Mutations in a minibinder against a bacterial plasmid stabilization protein

Target, a bacterial plasmid stabilization protein: MKIVFLESSAPDVAWFRFYYQSVFPDGARRAGLQFKALQTTLAANPYAGHPSDTGRDVRELFIPRTPFTLIYRVTPQQIEVLRLWDTRRGDTF

Starting binder: EEKEFDMDGFDEDDEESQLAFYDWLARALYRMAKDKPGADEFRREMREFMRVLREARKGGKGGREKLQELMRKLFEAYRRIMSQ

The two are predicted to dock like this:
Amino acid sequence: MKIVFLESSAPDVAWFRFYYQSVFPDGARRAGLQFKALQTTLAANPYAGHPSDTGRDVRELFIPRTPFTLIYRVTPQQIEVLRLWDTRRGDTF
Amino acid sequence: EEKEFDMDGFDEDDEESQLAFYDWLARALYRMAKDKPGADEFRREMREFMRVLREARKGGKGGREKLQELMRKLFEAYRRIMSQ
């Protein structure tokens, strides 16, 4: 199933890239591999994440060995990434 | 006009795919921040980012590393605006 990033996720994506560029560069290679693997998993199994309280049809999928969780929904046409949340920010979405 | 970034067919080793991703990312940040109070620095960084991006898309040299640095600066300016 096709994956798209919605504009709402763009500041999160920028933070993700900034984090591994400037804050924790030693983790950048692993994070890239994990993110790529997660996209492959999600395309093959759109319901791999667990249901989220942040909205109807919204699911959460943790990116292993990173502080980031992918917040997405499944539509009849595509998987839509709403947020890429840094879990160390504290509160829920 | 495209508010979604389609990951289908995205190839991280393909220069055009990377440039399209940078274009989407910068434009999305721009739409969110361009009219905020205190956005002068952000708009300046956006102009430089887009200048370098356009040059890279015409086959210019050294674009990816420069765009990574400019994206860092653009996002830092974005965060300063949005933290007000």
């Amino acid at each position: 199933m096709k994956i798209v990033f919605l504009e709402s996720s763009a500041p999160d994506v920028a933070w993700f890239r900034f984090y591994y560029q400037s804050v924790f560069p030693d983790g950048a290679r692993r994070a890239g591999l994990q993110f790529k693997a997660l996209q492959t998993t999600l395309a093959a199994n759109p319901y791999a994440g667990h249901p989220s309280d942040t909205g109807r049809d919204v699911r959460e999928l943790f990116i292993p060995r990173t502080p980031f969780t992918l917040i997405y929904r499944v539509t009849p046409q595509q998987i839509e990434v709403l947020r890429l949340w840094d879990t160390r920010r504290g509160d829920t979405f | 006009e495209e508010k979604e970034f389609d990951m289908d067919g995205f190839d991280e080793d393909d220069e055009e795919s990377q440039l399209a991703f940078y274009d989407w990312l910068a434009r999305a940040l721009y739409r969110m921040a361009k009219d905020k109070p205190g956005a002068d620095e952000f708009r300046r960084e956006m102009r430089e980012f887009m200048r370098v991006l356009r040059e890279a898309r015409k086959g210019g040299k050294g674009g990816r590393e420069k765009l990574q640095e400019l994206m860092r600066k653009l996002f830092e300016a974005y965060r300063r605006i949005m933290s007000q």

All structures and outcomes described here were predicted by a structural model, and none was verified by experiment.

1. E4I/M32Q ranked lower than the starting design. On the binder's strand, isoleucine removed a negative charge near target E80 but touched only V4, where glutamate had also reached L6. In the binder's first helix, Q32 traded methionine's packing against target E7 for a hydrogen bond to that residue's backbone. Lost packing may have outweighed the gains, though neither mutation was tested alone.

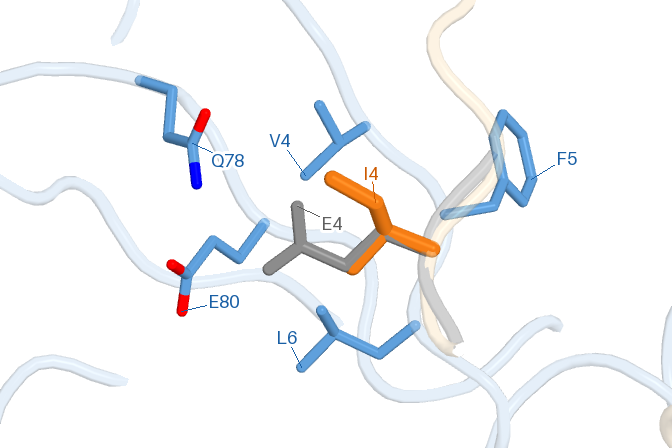
E4I, with the old side chain in gray, the new one in orange, and target residues including V4, L6 and E80 in blue. The close-ups each come from a single predicted structure, whose polar contacts are dashed; the text goes by what most predictions agree on, which may be fewer bonds.

2. A28K came out far behind in the prediction. The alanine, in the binder's first helix, had rested against target E7, and with lysine there the binder could not be placed reliably. A positive charge beside a glutamate looks attractive, but there was probably too little room for a long side chain.

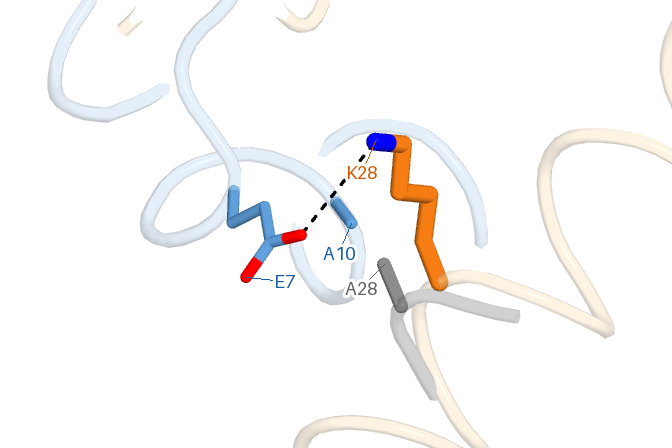
A28K beside target E7 and A10.

3. E4Y/D6G ranked level with the starting design and was not kept. On the binder's strand, Y4 preserved the contacts with target V4 and L6 while removing the charge near E80. G6 gave up a salt bridge to target K2, although binder D8 now touched that lysine. Either both mutations mattered little or their effects cancelled.

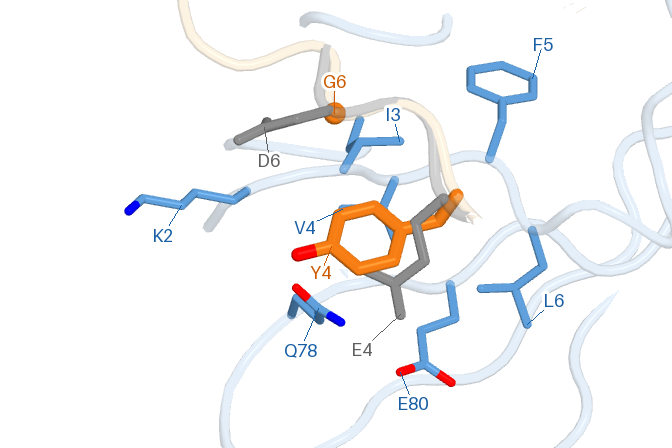
E4Y/D6G with target K2, V4, L6 and E80.

4. M7L/L29M ranked lower. In the loop after the binder's strand, L7 added contacts with target F35 and Q39, while M29 in the first helix reached target A14 as well as P11. Elsewhere, binder Y22 lost its hydrogen bond to target R17, and binder R72 lost touch with target Q21. This candidate alone could not show which mutation carried the cost.

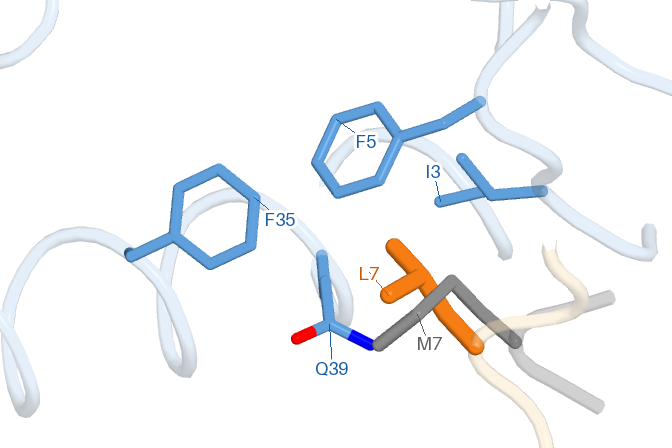
M7L among target I3, F5, F35 and Q39.

5. M7L alone came out ahead and became the running best. Leucine kept the backbone hydrogen bond to target I3 and the packing against I3 and F5, adding contact with F35 and a hydrogen bond involving the backbone with Q39. Binder F5 also settled against target F5. The branched side chain seemed to fit this hydrophobic patch better than methionine, and the result pointed to L29M as the liability in candidate 4.

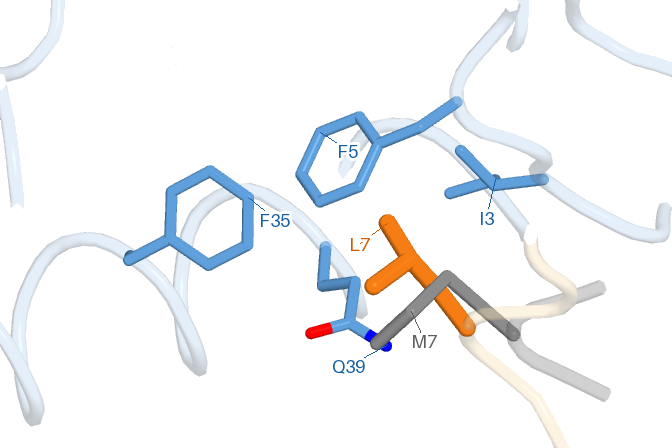
M7L with target I3, F5, F35 and Q39.

6. With Y78R, the design ranked far lower than the new running best. The tyrosine, in the binder's third helix, had lain against target P11, whereas arginine touched target F93 instead. The distant strand region shifted too: binder K3 lost its backbone pairing with target E7, and the two F5 residues lost their packing. A ring over the proline may have helped seat the whole binder.

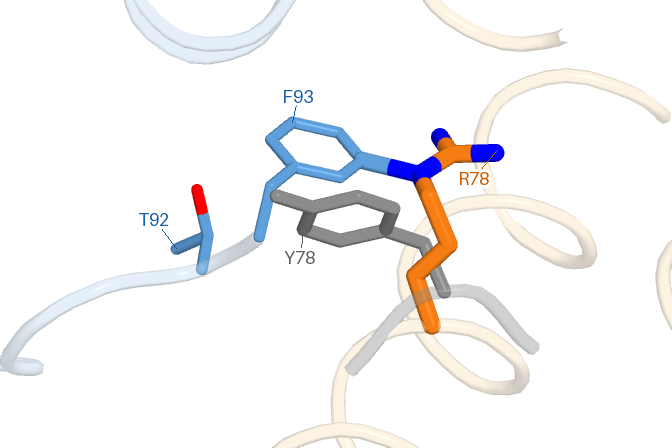
Y78R near target T92 and F93, with the old binder laid onto the new pose.

7. L7F came out behind. Phenylalanine kept the backbone bond to target I3, but its side chain met only target F5, losing leucine's packing against I3 and F35. The hydrogen bond with target Q39 also disappeared. Since leucine outranked both methionine and phenylalanine, shape probably mattered more here than hydrophobic bulk.

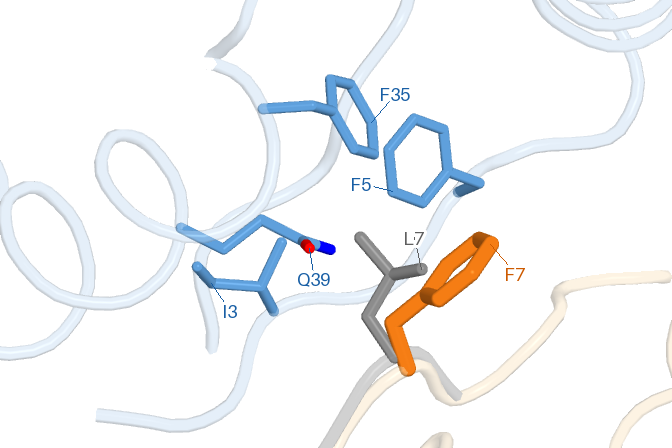
L7F facing target I3, F5, F35 and Q39.

8. K3L/F21L ranked higher, and both mutations were carried forward with M7L. Just before the binder's strand, L3 retained the backbone pairing with target E7 and added packing and further hydrogen bonding there. In the first helix, L21 stayed against target R17 but left V13, which binder W24 now touched. Binder Q18 replaced Y22 as the hydrogen-bond partner of target R17, while binder F75 and E76 lost contact with target F18. The gain could have come from either mutation or both.

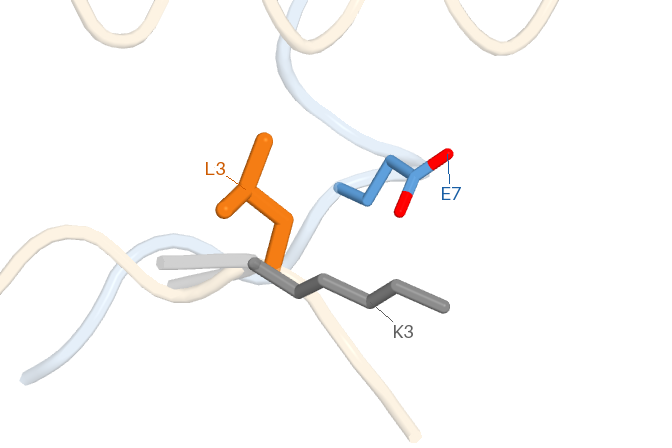
K3L next to target E7.

9. K58R left the ranking essentially unchanged and was not adopted. Neither side chain at this position in the binder's second helix made lasting contact with the target, so exchanging one positive residue for another presumably had little to act on.

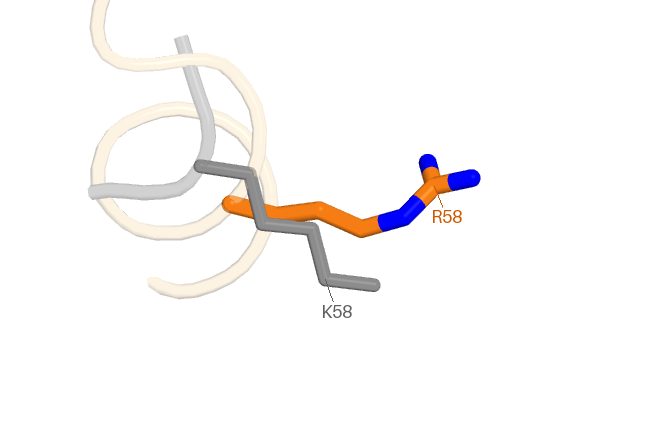
K58R, with no target residue close enough to be drawn.

10. W24F finished about even with the running best, which kept its tryptophan. From the binder's first helix, both rings touched target F5 and A10, but phenylalanine met L6 and E7 in place of V13. Binder L3 lost its packing against target E7, as did binder L25 against target A14. The site appeared to accept either aromatic residue by redistributing contacts.

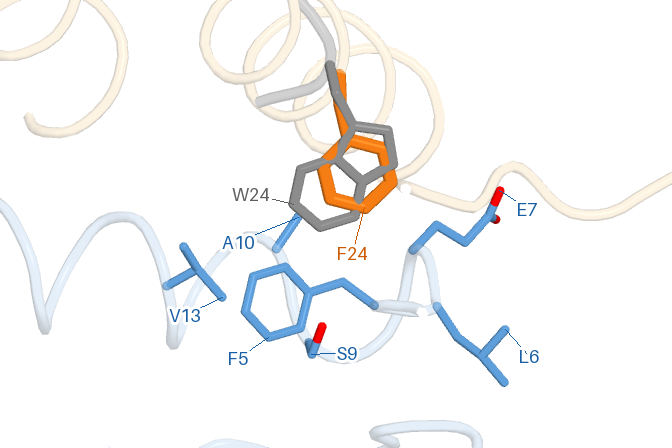
W24F among target F5, L6, E7, A10 and V13.

11. L29M/Q68R fell behind in the prediction. Binder M29 again reached target A14 as well as P11, and R68 in the third helix touched target Q21 as glutamine had. Binder L3 and M32 lost packing against target E7, and binder F75 against target F93. The longer methionine may have unsettled its neighbours, consistent with candidate 4, but Q68R could also have contributed.

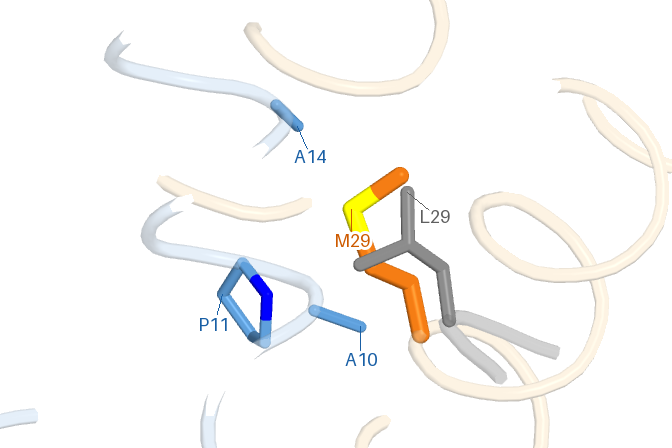
L29M beside target A10, P11 and A14.

12. F5M ranked far lower. The binder's strand kept its backbone hydrogen bond to target F5, but methionine did not reproduce the packing between the two phenylalanines. New contacts elsewhere, including binder F10 with target F35 and binder F75 with target F18, did not compensate. This suggested that the aromatic ring anchored the strand in a way backbone pairing alone could not.

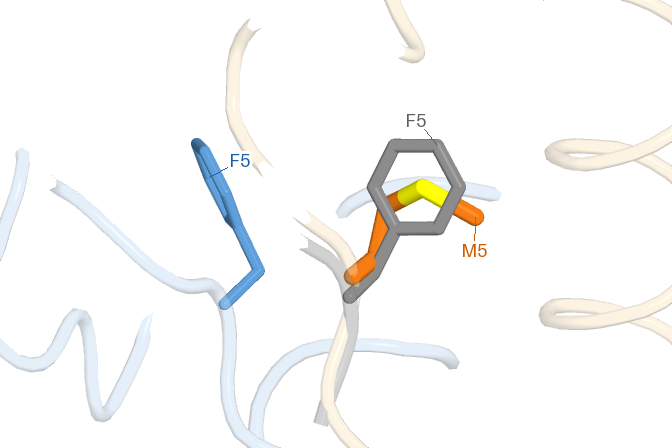
Binder mutation F5M opposite target F5.

13. D23A/Q68R came out behind. Position 23 in the binder's first helix had no persistent target contact before or after, and binder residue 68 still touched target Q21. The contacts did not explain the drop. Q68R was shared with candidate 11, which made it suspect without isolating its effect.

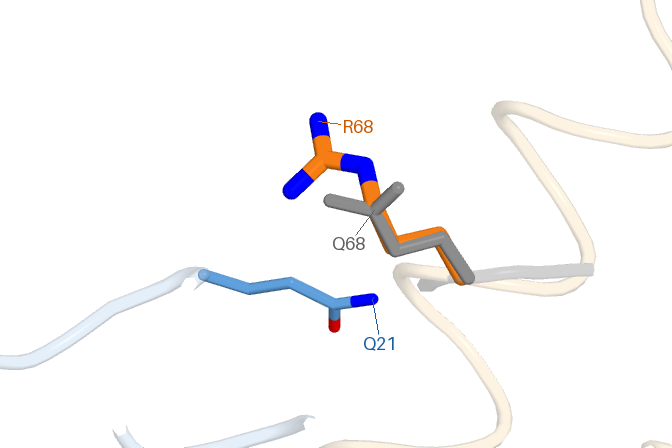
Q68R beside target Q21.

14. F5M/A28L ranked far below the running best, and the model found no dependable placement for the binder. Binder F5 had been paired with target F5, while binder A28 had only grazed target E7 and A10. F5M had already been very costly alone, so crowding by leucine at position 28 remained plausible but unproven.

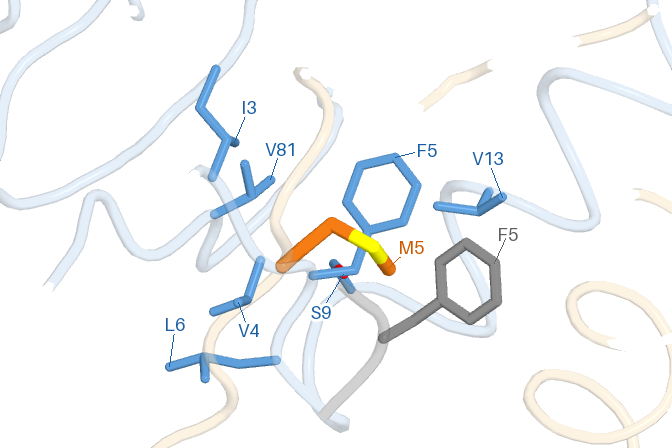
F5M near target I3, F5, L6 and V13, with the variant laid onto the earlier design's pose.

15. R79M made no clear difference to the ranking and was left out. Methionine lay against target F93 from the binder's third helix, as arginine had. That contact probably relied on the nonpolar length of the side chain more than on its charge.

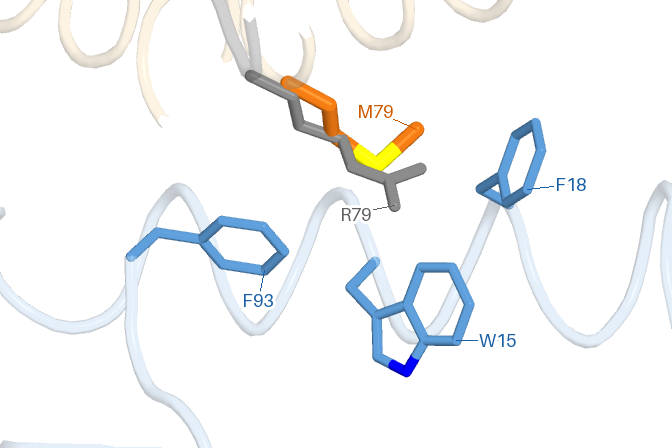
R79M with target W15, F18 and F93.

16. W24F/Y78F roughly tied with the running best and did not replace it. Binder F24 again exchanged target V13 for L6 and E7, with the same losses at binder L3 and L25 as in candidate 10. Binder F78 kept tyrosine's contact with target P11. Retaining a ring at both positions seemed sufficient.

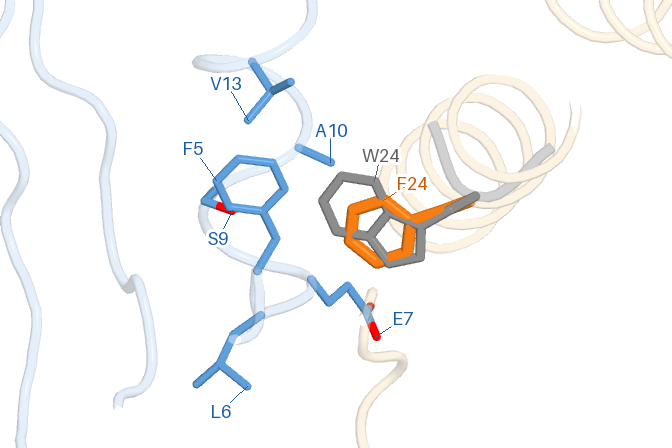
W24F with target F5, L6, E7, A10 and V13.

17. The ranking held steady with K66R, which was not retained. Neither residue at this position in the binder's third helix engaged the target consistently. Binder L3 lost its packing against target E7 at no evident cost, a reason not to credit that contact alone for the gain in candidate 8.

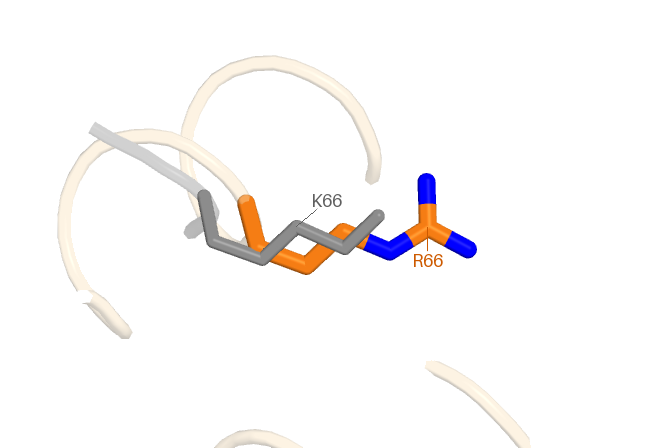
K66R, with no target residue near enough to show.

18. Y78F alone ranked about the same, leaving the running best in place. Phenylalanine stayed against target P11 and also touched target F93, as did binder M82. Set beside the large drop with arginine, this suggested that the ring mattered at position 78 and the hydroxyl was dispensable.

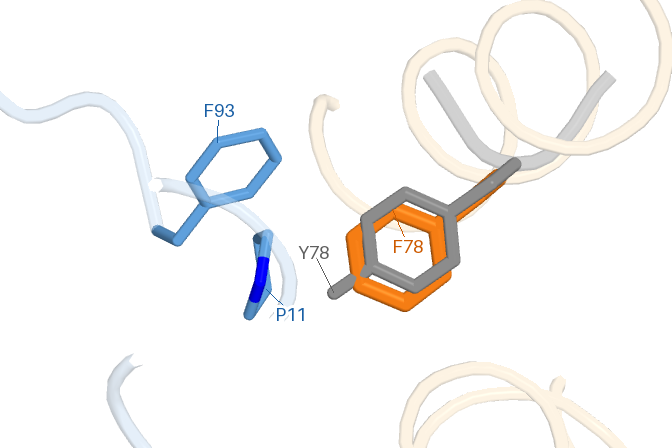
Y78F beside target P11 and F93.

The best design overall was candidate 8, which carried K3L/M7L/F21L, ranked higher than the start and had a confidently predicted interface.

Final binder: EELEFDLDGFDEDDEESQLALYDWLARALYRMAKDKPGADEFRREMREFMRVLREARKGGKGGREKLQELMRKLFEAYRRIMSQ

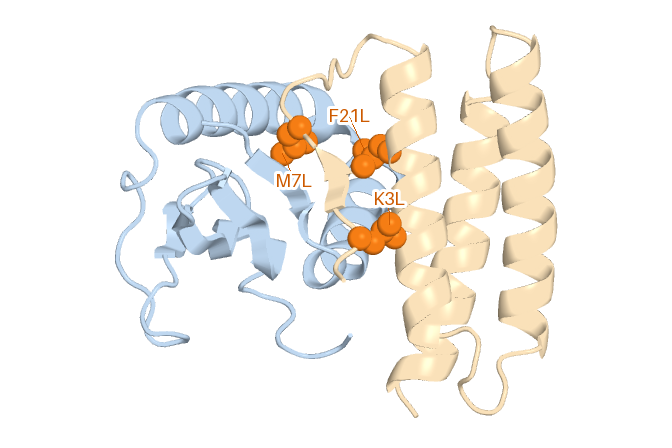
The whole final complex, with the target in pale blue, the binder in pale orange and the side chains that differ from the start as orange spheres.

Against this target, the predictions favored a binder whose strand and flanking loops paired their backbone with target I3, F5 and E7, backed by well-fitted hydrophobic side chains. The clearest preferences were phenylalanine at binder position 5, against target F5, and leucine at position 7, among target I3, F5 and F35. Leucines at binder positions 3 and 21 were favored as a pair.

On the target's helix, the favored design covered A10, P11, V13, A14 and W15 with binder W24, L25, L29, M32, F75 and Y78, while binder R31 formed a salt bridge with target E7. Binder L25, R31 and F75 were never varied, so their roles rested on modelled contacts alone. Position 24 accepted tryptophan or phenylalanine, position 78 accepted tyrosine or phenylalanine, and position 28 appeared best left small.

The predictions weighed most heavily against methionine at binder position 5, lysine at 28 and arginine at 78. They also disfavored phenylalanine at 7, methionine at 29 and, less certainly, arginine at 68. Conservative swaps away from the interface brought no predicted benefit.